# Mutating a helical minibinder against cystatin-B

The target is cystatin-B, a cysteine protease inhibitor, from Percomorphaceae fish.

Target sequence: MPLCGGLGESANADDDIQKICDSMKPHAEEKTGKSFAVFTAKTYKTQLVSGTNYFIKVHVGEEEHLHIRVYKKLQCNGGEIELTSLQENKSHHDPIVYF

Starting binder, 92 residues: DLIREIIQLIRIFVLFAQQARRRLQQGQVEDEEERQNLRAQLDDYFNLTAREIVALARRAGLSARQLRRILRRNFPPEMDYYAREIVRRLRQ

Predicted starting complex, target first:
Amino acid sequence: MPLCGGLGESANADDDIQKICDSMKPHAEEKTGKSFAVFTAKTYKTQLVSGTNYFIKVHVGEEEHLHIRVYKKLQCNGGEIELTSLQENKSHHDPIVYF
Amino acid sequence: DLIREIIQLIRIFVLFAQQARRRLQQGQVEDEEERQNLRAQLDDYFNLTAREIVALARRAGLSARQLRRILRRNFPPEMDYYAREIVRRLRQ
């Protein structure tokens, strides 16, 4: 039986995921000390955890990707999002794993 | 209703915590990294659950005593430490 609240299956990013990434871009630039001309969400996994954790593969140029972790509060608590963690130096082949 | 949402959050978290505790009690050598990951997930899940419950409790105007009563009814006795921690955070 799958673990309740476990990391979901990989899915292709849509416009909603890209909007999350766009709002997190300044925070990712702050954490990495870089400016990203490209910041395109590719794939993601979700985890339902009294809100939602999004683990998103973001293309940032050439072959380089980031994996970012974003927490979205329950809608009834405002639905605000925050960047909680980030992994640099990923390729499109690197699977999204829990971090 | 805000209280129903609190109860739902508790129930889902308890389900996850019970499964995680069972798996942690049956670790093997190659399970050491999986065990550490599972402990981290449990801690993260609890912290996020506590944040959301406290926010809901404040919106509902619940006192610490009222929240404690709800938590005690919905956490198994062996997980009472989670309930106590949530109440402590409401008071902050």
């Amino acid at each position: 039986m799958p673990l309740c609240g476990g990391l979901g299956e990989s899915a292709n990013a849509d416009d909603d995921i890209q909007k999350i990434c766009d709002s997190m871009k300044p925070h990712a630039e702050e954490k990495t000390g870089k400016s990203f001309a490209v910041f395109t969400a590719k794939t993601y996994k979700t985890q339902l955890v009294s809100g939602t954790n999004y683990f998103i593969k973001v293309h940032v140029g050439e072959e380089e990707h980031l994996h970012i972790r974003v927490y979205k509060k329950l809608q009834c608590n405002g639905g605000e999002i925050e960047l909680t963690s980030l992994q640099e130096n990923k390729s499109h082949h690197d699977p999204i794993v829990y971090f | 209703d805000l209280i129903r949402e609190i109860i739902q959050l508790i129930r889902i978290f308890v389900l996850f915590a019970q499964q995680a505790r069972r798996r942690l009690q049956q670790g093997q050598v190659e399970d050491e990294e999986e065990r550490q990951n599972l402990r981290a997930q449990l801690d993260d899940y609890f912290n996020l659950t506590a944040r959301e419950i406290v926010a809901l409790a404040r919106r509902a105007g619940l006192s610490a005593r009222q929240l404690r009563r709800i938590l005690r009814r919905n956490f198994p006795p062996e997980m009472d430490y989670y309930a106590r921690e949530i109440v402590r955070r409401l008071r902050q």

The site includes the target's N-terminal L3–G5 segment, loops around V49–S50 and K73–N77, the strand residues R69 and Y71, and Y98 near the C terminus. The binder meets it with helices 1 and 2. All structures and outcomes here are computed rather than measured, so every effect on binding is a prediction. Each variant is built on and compared with the baseline, the best design so far.

## Variant 1: A40→R and Y45→Q

On binder helix 2, A40 grazes target Y98, while Y45 rests against target V49. The variant is predicted to bind worse and is dropped. It has no reliable modeled pose. Glutamine may cover the hydrophobic valine less well, though A40→R could also contribute.

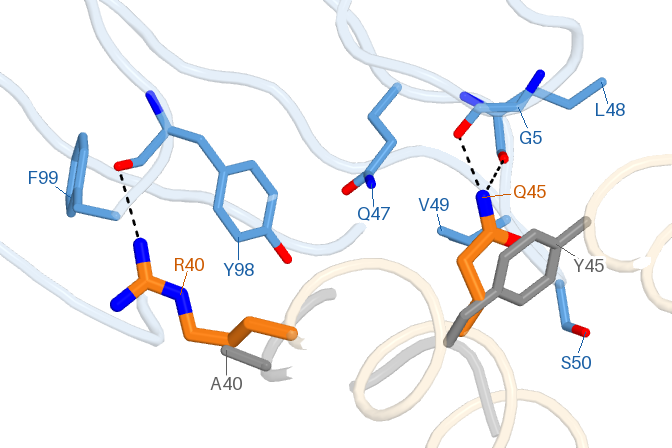
Y45→Q and A40→R with target V49 and Y98, showing old side chains in gray, new ones in orange and target residues in blue. Each close-up shows one of several predicted models, with close polar atoms joined by dashes; the text follows the consensus of the predictions, so the two can differ.

## Variant 2: Y45→N

Here the binder's ring against target V49 becomes a small amide, with no other mutation. This is predicted to impair binding, so Y45 stays. The pose is uncertain, but asparagine is probably too short and polar to shield the valine.

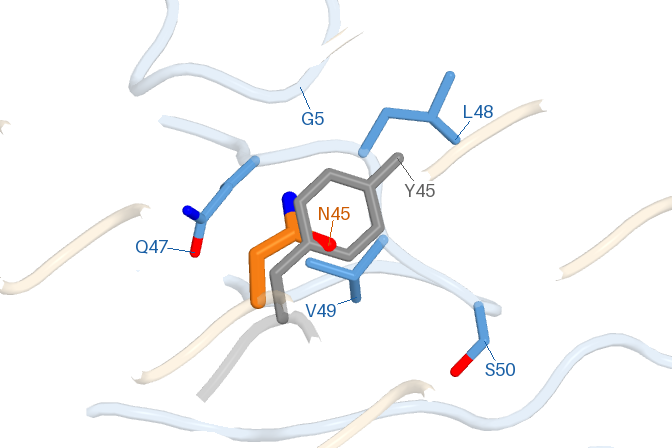
Y45→N with target L48, V49 and S50.

## Variant 3: Y45→F

Phenylalanine keeps the binder's aromatic ring next to target V49 and removes only the hydroxyl. The result is inferior by the score and is set aside, with no dependable pose. The hydroxyl seems to matter, although the baseline contacts do not show why.

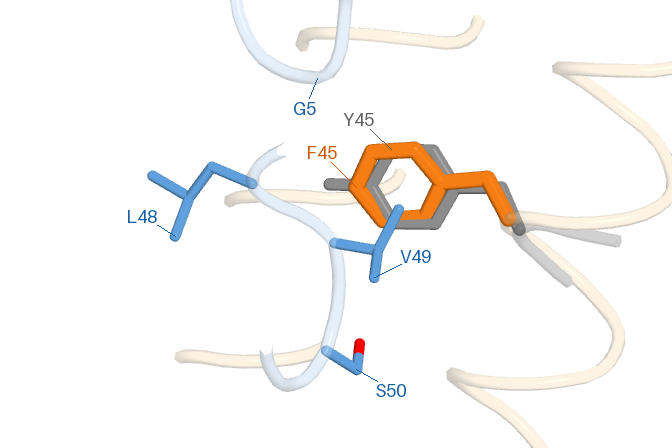
Y45→F with target G5, V49 and S50.

## Variant 4: Q19→L

Q19, on binder helix 1, lies against target L3 and hydrogen-bonds to the backbone of target C4. With leucine, the design is predicted to bind worse, and the baseline stands. No new contacts can be trusted, but leucine's inability to make that side-chain hydrogen bond is a plausible cause.

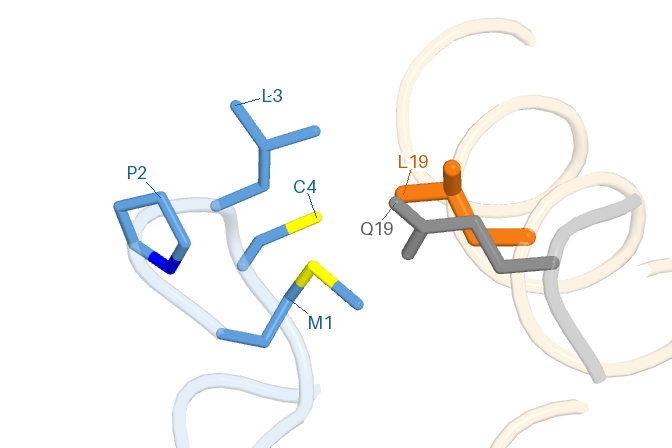
Q19→L with target L3 and C4.

## Variant 5: Y45→N and L56→I

On binder helix 2, Y45 contacts target V49 and L56 contacts target N77. The pair is predicted to impair binding and is discarded, its pose unresolved. Since Y45→N is unfavorable alone, this says little about isoleucine.

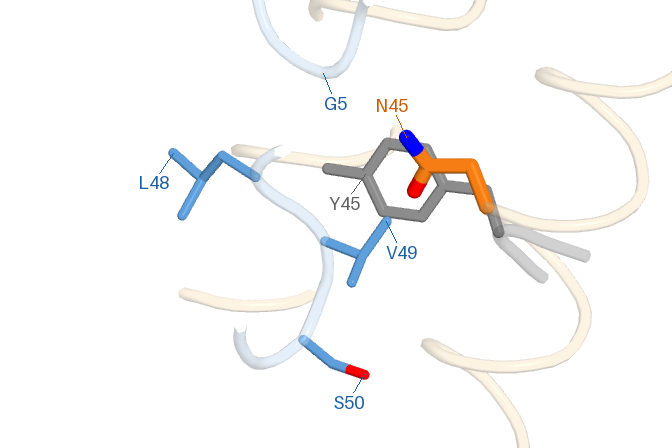
Y45→N with target G5, L48 and V49.

## Variant 6: E5→L and E52→Y

E5, on binder helix 1, just brushes target C76. E52, on helix 2, nestles against target S50, K73 and L74 and hydrogen-bonds to target Y71 and N77. The variant is predicted to bind far worse and is not kept. No reliable pose emerges. A bulky ring probably cannot reproduce glutamate's hydrogen bonds at position 52, though the two mutations are not separated.

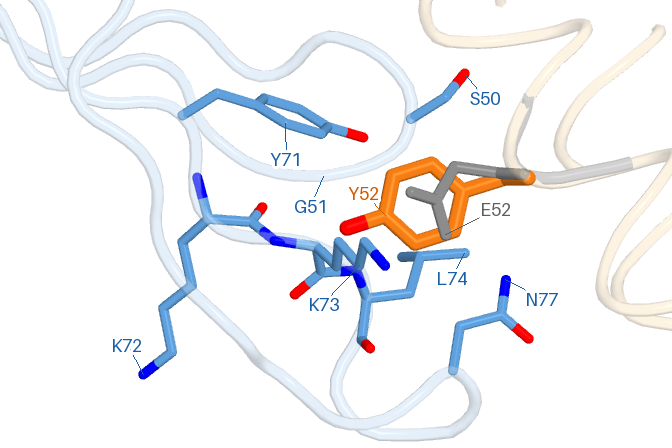
E52→Y laid onto the baseline's pose, with target Y71, K73 and N77.

## Variant 7: A55→G and L56→I

These neighbors on binder helix 2 both meet target N77, A55 lightly and L56 more fully. Together the mutations are predicted to improve binding greatly, and both enter the baseline.

G55 still only skims target N77. I56 now sits against target C76, and its backbone hydrogen-bonds to target N77. The backbone of binder T49 also gains a hydrogen bond to target S50. Removing a methyl group and moving a side-chain branch may let the helix settle more closely against the loops, but neither mutation can take the credit alone.

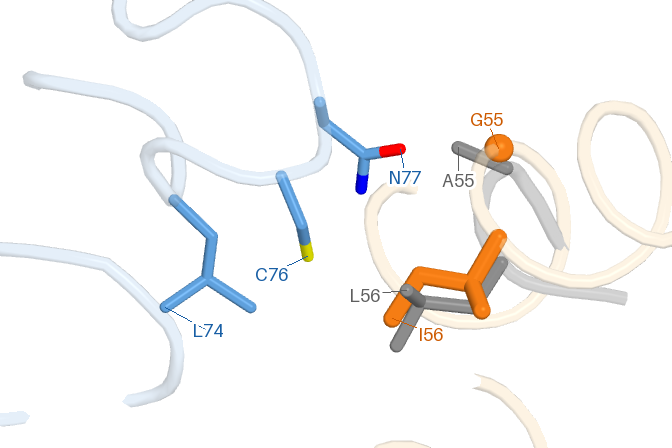
A55→G and L56→I with target L74, C76 and N77.

## Variant 8: D44→N and E52→K

On binder helix 2, D44 forms a salt bridge with target R69 and a hydrogen bond with target Y98. Binder E52 hydrogen-bonds to the target's Y71, N77 and L74 backbone. Far inferior by the score, the variant is dropped. Its pose is uncertain, but it removes the charge paired with target R69 and may put a positive one near target K73. Either could be costly.

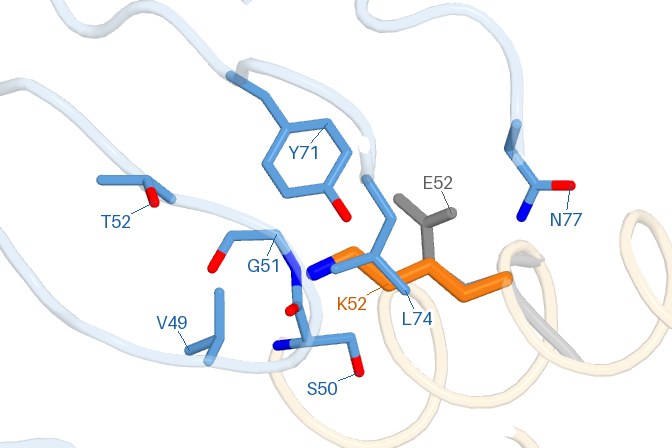
E52→K laid onto the baseline's pose, with target Y71, L74 and N77.

## Variant 9: Y45→N

Binder Y45 still lies against target V49 in the baseline carrying G55 and I56. Asparagine here is predicted to impair binding severely, so tyrosine stays. The variant has no trustworthy pose, suggesting that the gains farther along the helix cannot replace this contact.

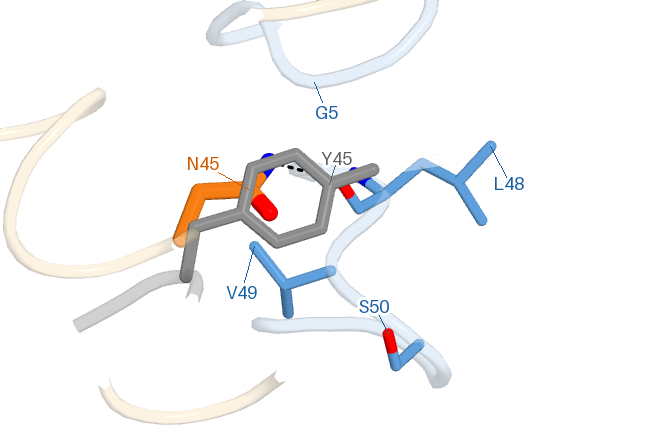
Y45→N with target V49 and S50.

## Variant 10: D44→S and R51→K

Both residues form salt bridges from binder helix 2, D44 to target R69 and R51 to target E82. D44 also hydrogen-bonds to target Y98. The design is predicted to bind far worse and is set aside, without a clear pose. Lysine preserves a charge whereas serine loses one, making position 44 the likelier, though unproven, cause.

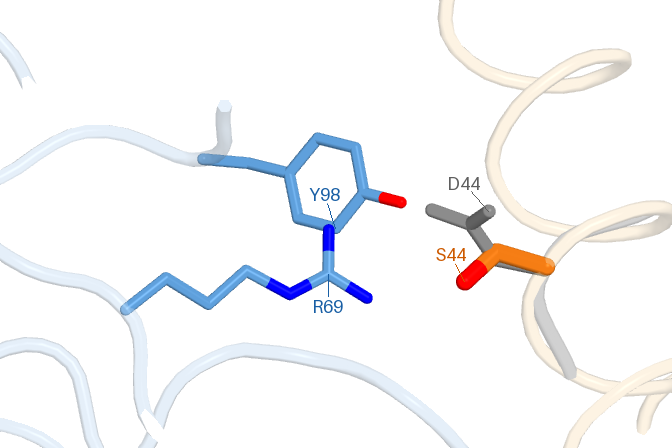
D44→S laid onto the baseline's pose, with target R69 and Y98.

## Variant 11: Q41→L and I56→Q

On binder helix 2, Q41 leans on target Y98, while I56 contacts target C76 and bonds through its backbone to target N77. The combination is far inferior by the score, and the baseline holds. No pose is dependable. Polar glutamine may suit the cysteine less well than isoleucine does, but Q41→L may share the blame.

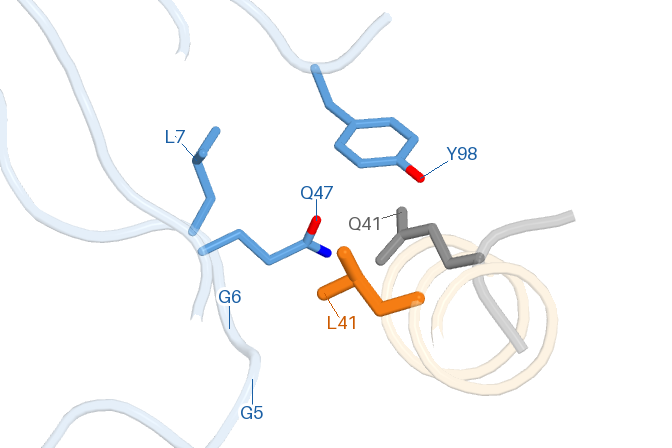
Q41→L with target Q47 and Y98.

## Variant 12: L9→Q

L9, on binder helix 1, rests against target S50 and L74. Glutamine is predicted to improve binding and is carried forward.

Q9 keeps both contacts and adds a hydrogen bond to target S50. Elsewhere, binder E5 settles against target C76, while binder T49 loses its backbone hydrogen bond to target S50. Glutamine likely suits this mixed surface because its methylene groups can pack while its amide pairs with the serine.

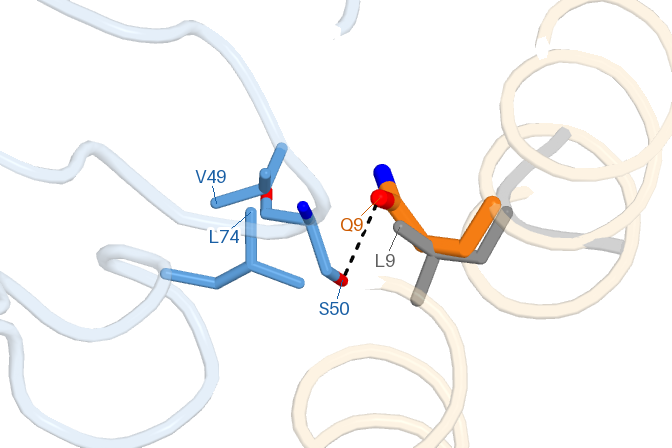
L9→Q with target S50 and L74.

## Variant 13: Q9→R and I12→V

Binder Q9 hydrogen-bonds to target S50 and touches target L74, whereas I12, also on helix 1, has no consistent target contact. This variant is predicted to bind far worse and is discarded. Its placement is unresolved. Arginine may be too long for the space glutamine fills, although valine, which favors helices weakly, could contribute.

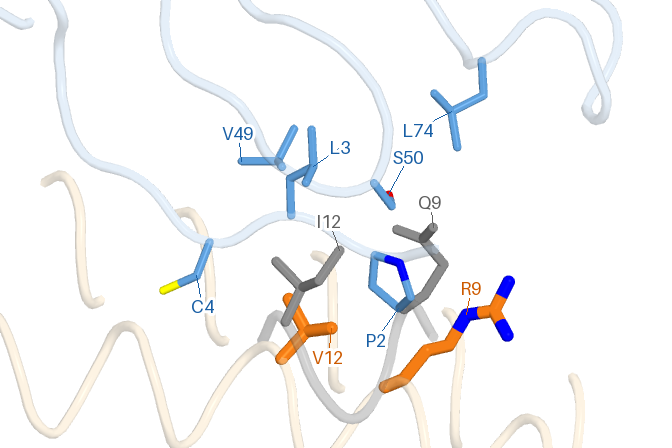
Q9→R and I12→V with target V49, S50 and L74.

## Variant 14: I12→R and R51→M

Binder I12 makes no lasting contact with the target. Binder R51 pairs with target E82 but also lies near the positive charge of target K73. The variant is superior by the score and becomes the baseline.

M51 lies against target Y71 and K73, and R12 only grazes target S50. Binder R59 gains packing and a hydrogen bond with target N77. Replacing charge repulsion with flexible nonpolar packing may outweigh the lost salt bridge, though a contribution from R12 cannot be excluded.

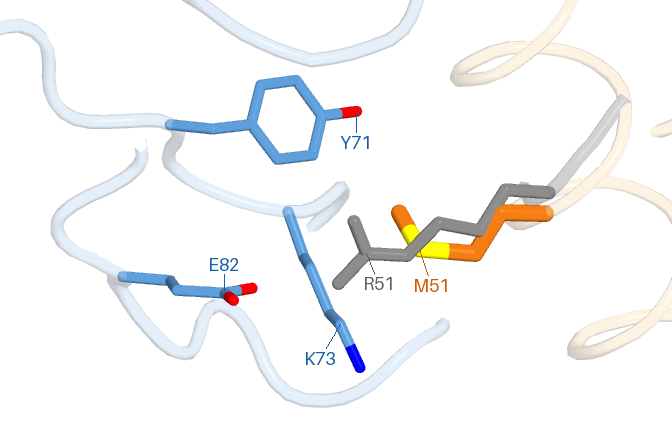
R51→M with target Y71, K73 and E82.

## Variant 15: A40→S and E52→V

Binder A40 lightly touches target Y98, while binder E52 hydrogen-bonds to the target's Y71, N77 and L74 backbone. These mutations are predicted to impair binding greatly, and neither is kept. There is no reliable pose, but valine's side chain cannot form hydrogen bonds, which probably matters more than the peripheral serine.

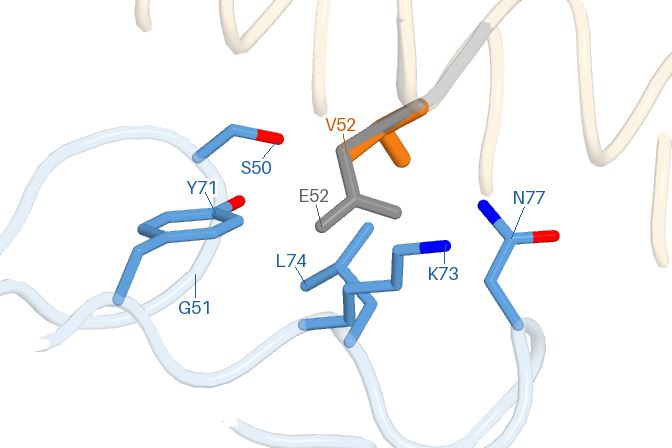
E52→V laid onto the baseline's pose, with target Y71, L74 and N77.

## Variant 16: F16→T and D44→Y

F16, on binder helix 1, covers target C4 and G5, and binder D44 engages target R69 and Y98. The result is far inferior by the score and is dropped. With the pose uncertain, two explanations remain open: threonine offers less packing surface, and tyrosine replaces a compact salt-bridge partner with a large neutral ring.

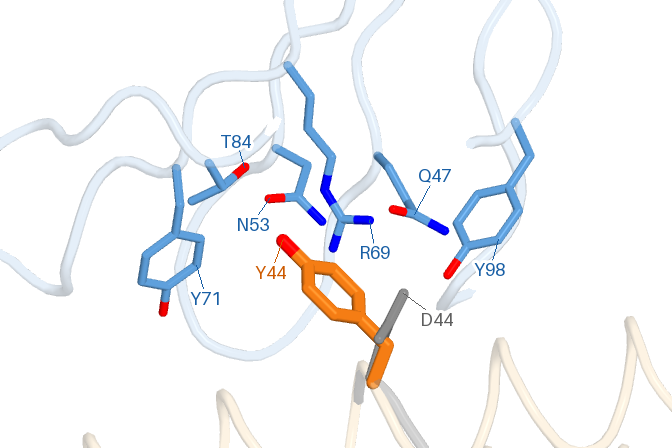
D44→Y laid onto the baseline's pose, with target R69, Y71 and Y98.

## Variant 17: R59→P

R59, on binder helix 2, lies against target N77 and hydrogen-bonds to it and to the target backbone at C76 and N77. Predicted binding is about the same with proline, and the baseline keeps arginine.

P59 has no persistent target contact, and binder I56 loses its backbone bond to target N77, while binder N37 gains contact with target Y98. These contacts do not readily explain the tolerance, especially as proline usually disturbs helices.

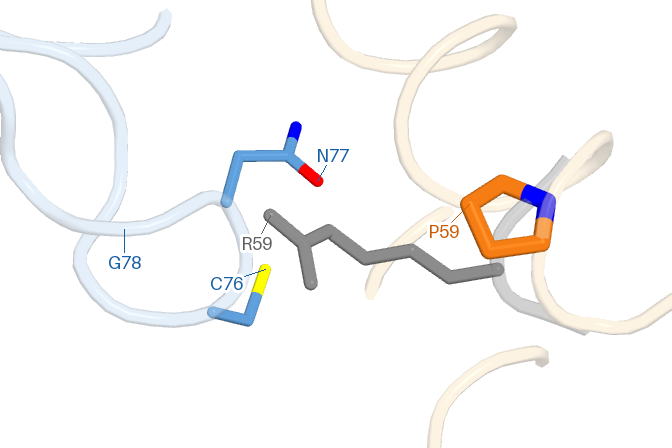
R59→P with target C76, N77 and G78.

## Variant 18: R12→V and E52→R

Binder R12 skims target S50, while binder E52 makes its hydrogen bonds amid target Y71, K73, L74 and N77. The variant is predicted to bind far worse and is set aside, with no dependable pose. As with the other replacements of E52, losing the carboxylate is the likely cause, though each comes with a second mutation.

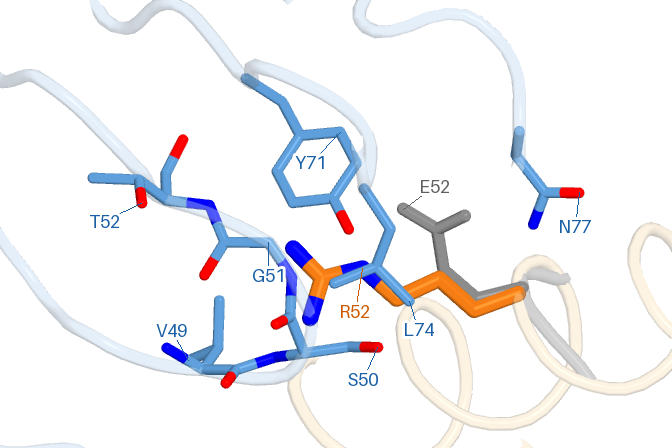
E52→R laid onto the baseline's pose, with target S50, Y71 and N77.

## The resulting design

The best design is variant 14, which carries L9→Q, I12→R, R51→M, A55→G and L56→I. It is predicted to bind far better than the start, and its interface is modeled with confidence.

Final sequence: DLIREIIQQIRRFVLFAQQARRRLQQGQVEDEEERQNLRAQLDDYFNLTAMEIVGIARRAGLSARQLRRILRRNFPPEMDYYAREIVRRLRQ

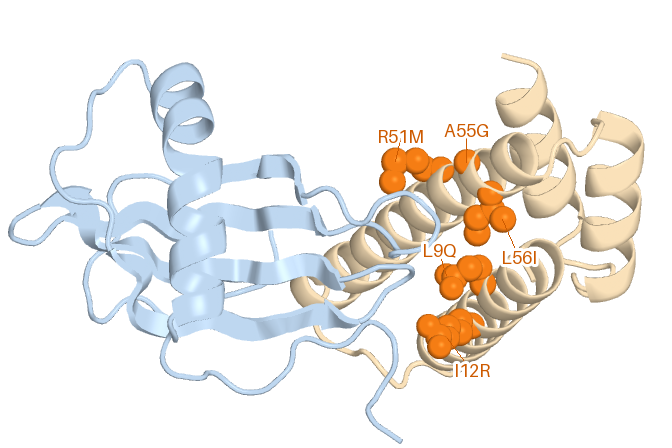
The whole final complex, with the target pale blue, the binder pale orange and side chains that differ from the start as orange spheres.

## What this target wants from a binder

The predictions favor an interface centered on binder helix 2, with aspartate at 44 facing target R69 and Y98, and glutamate at 52 bonding to target Y71 and the K73–N77 loop. Support for both acids comes from paired mutations. Between them, binder Y45 and the unvaried L48 cover target V49, and tyrosine is preferred even over phenylalanine.

Around that core, the predictions favor binder glutamine at 9 beside target S50, methionine at 51 against target Y71 and K73 (tested with R12), and glycine at 55 together with isoleucine at 56 against the target's C76 and N77. Binder F16 and Q41 add packing, though neither is tested alone, while position 59 tolerates proline despite arginine's hydrogen bonds.

The predictions argue against neutralizing or reversing the two acids, replacing Y45 and, at least in the starting design, making Q19→L. Arginine at binder position 9 and glutamine at 56 also warrant caution, as each appears in a strongly disfavored pair.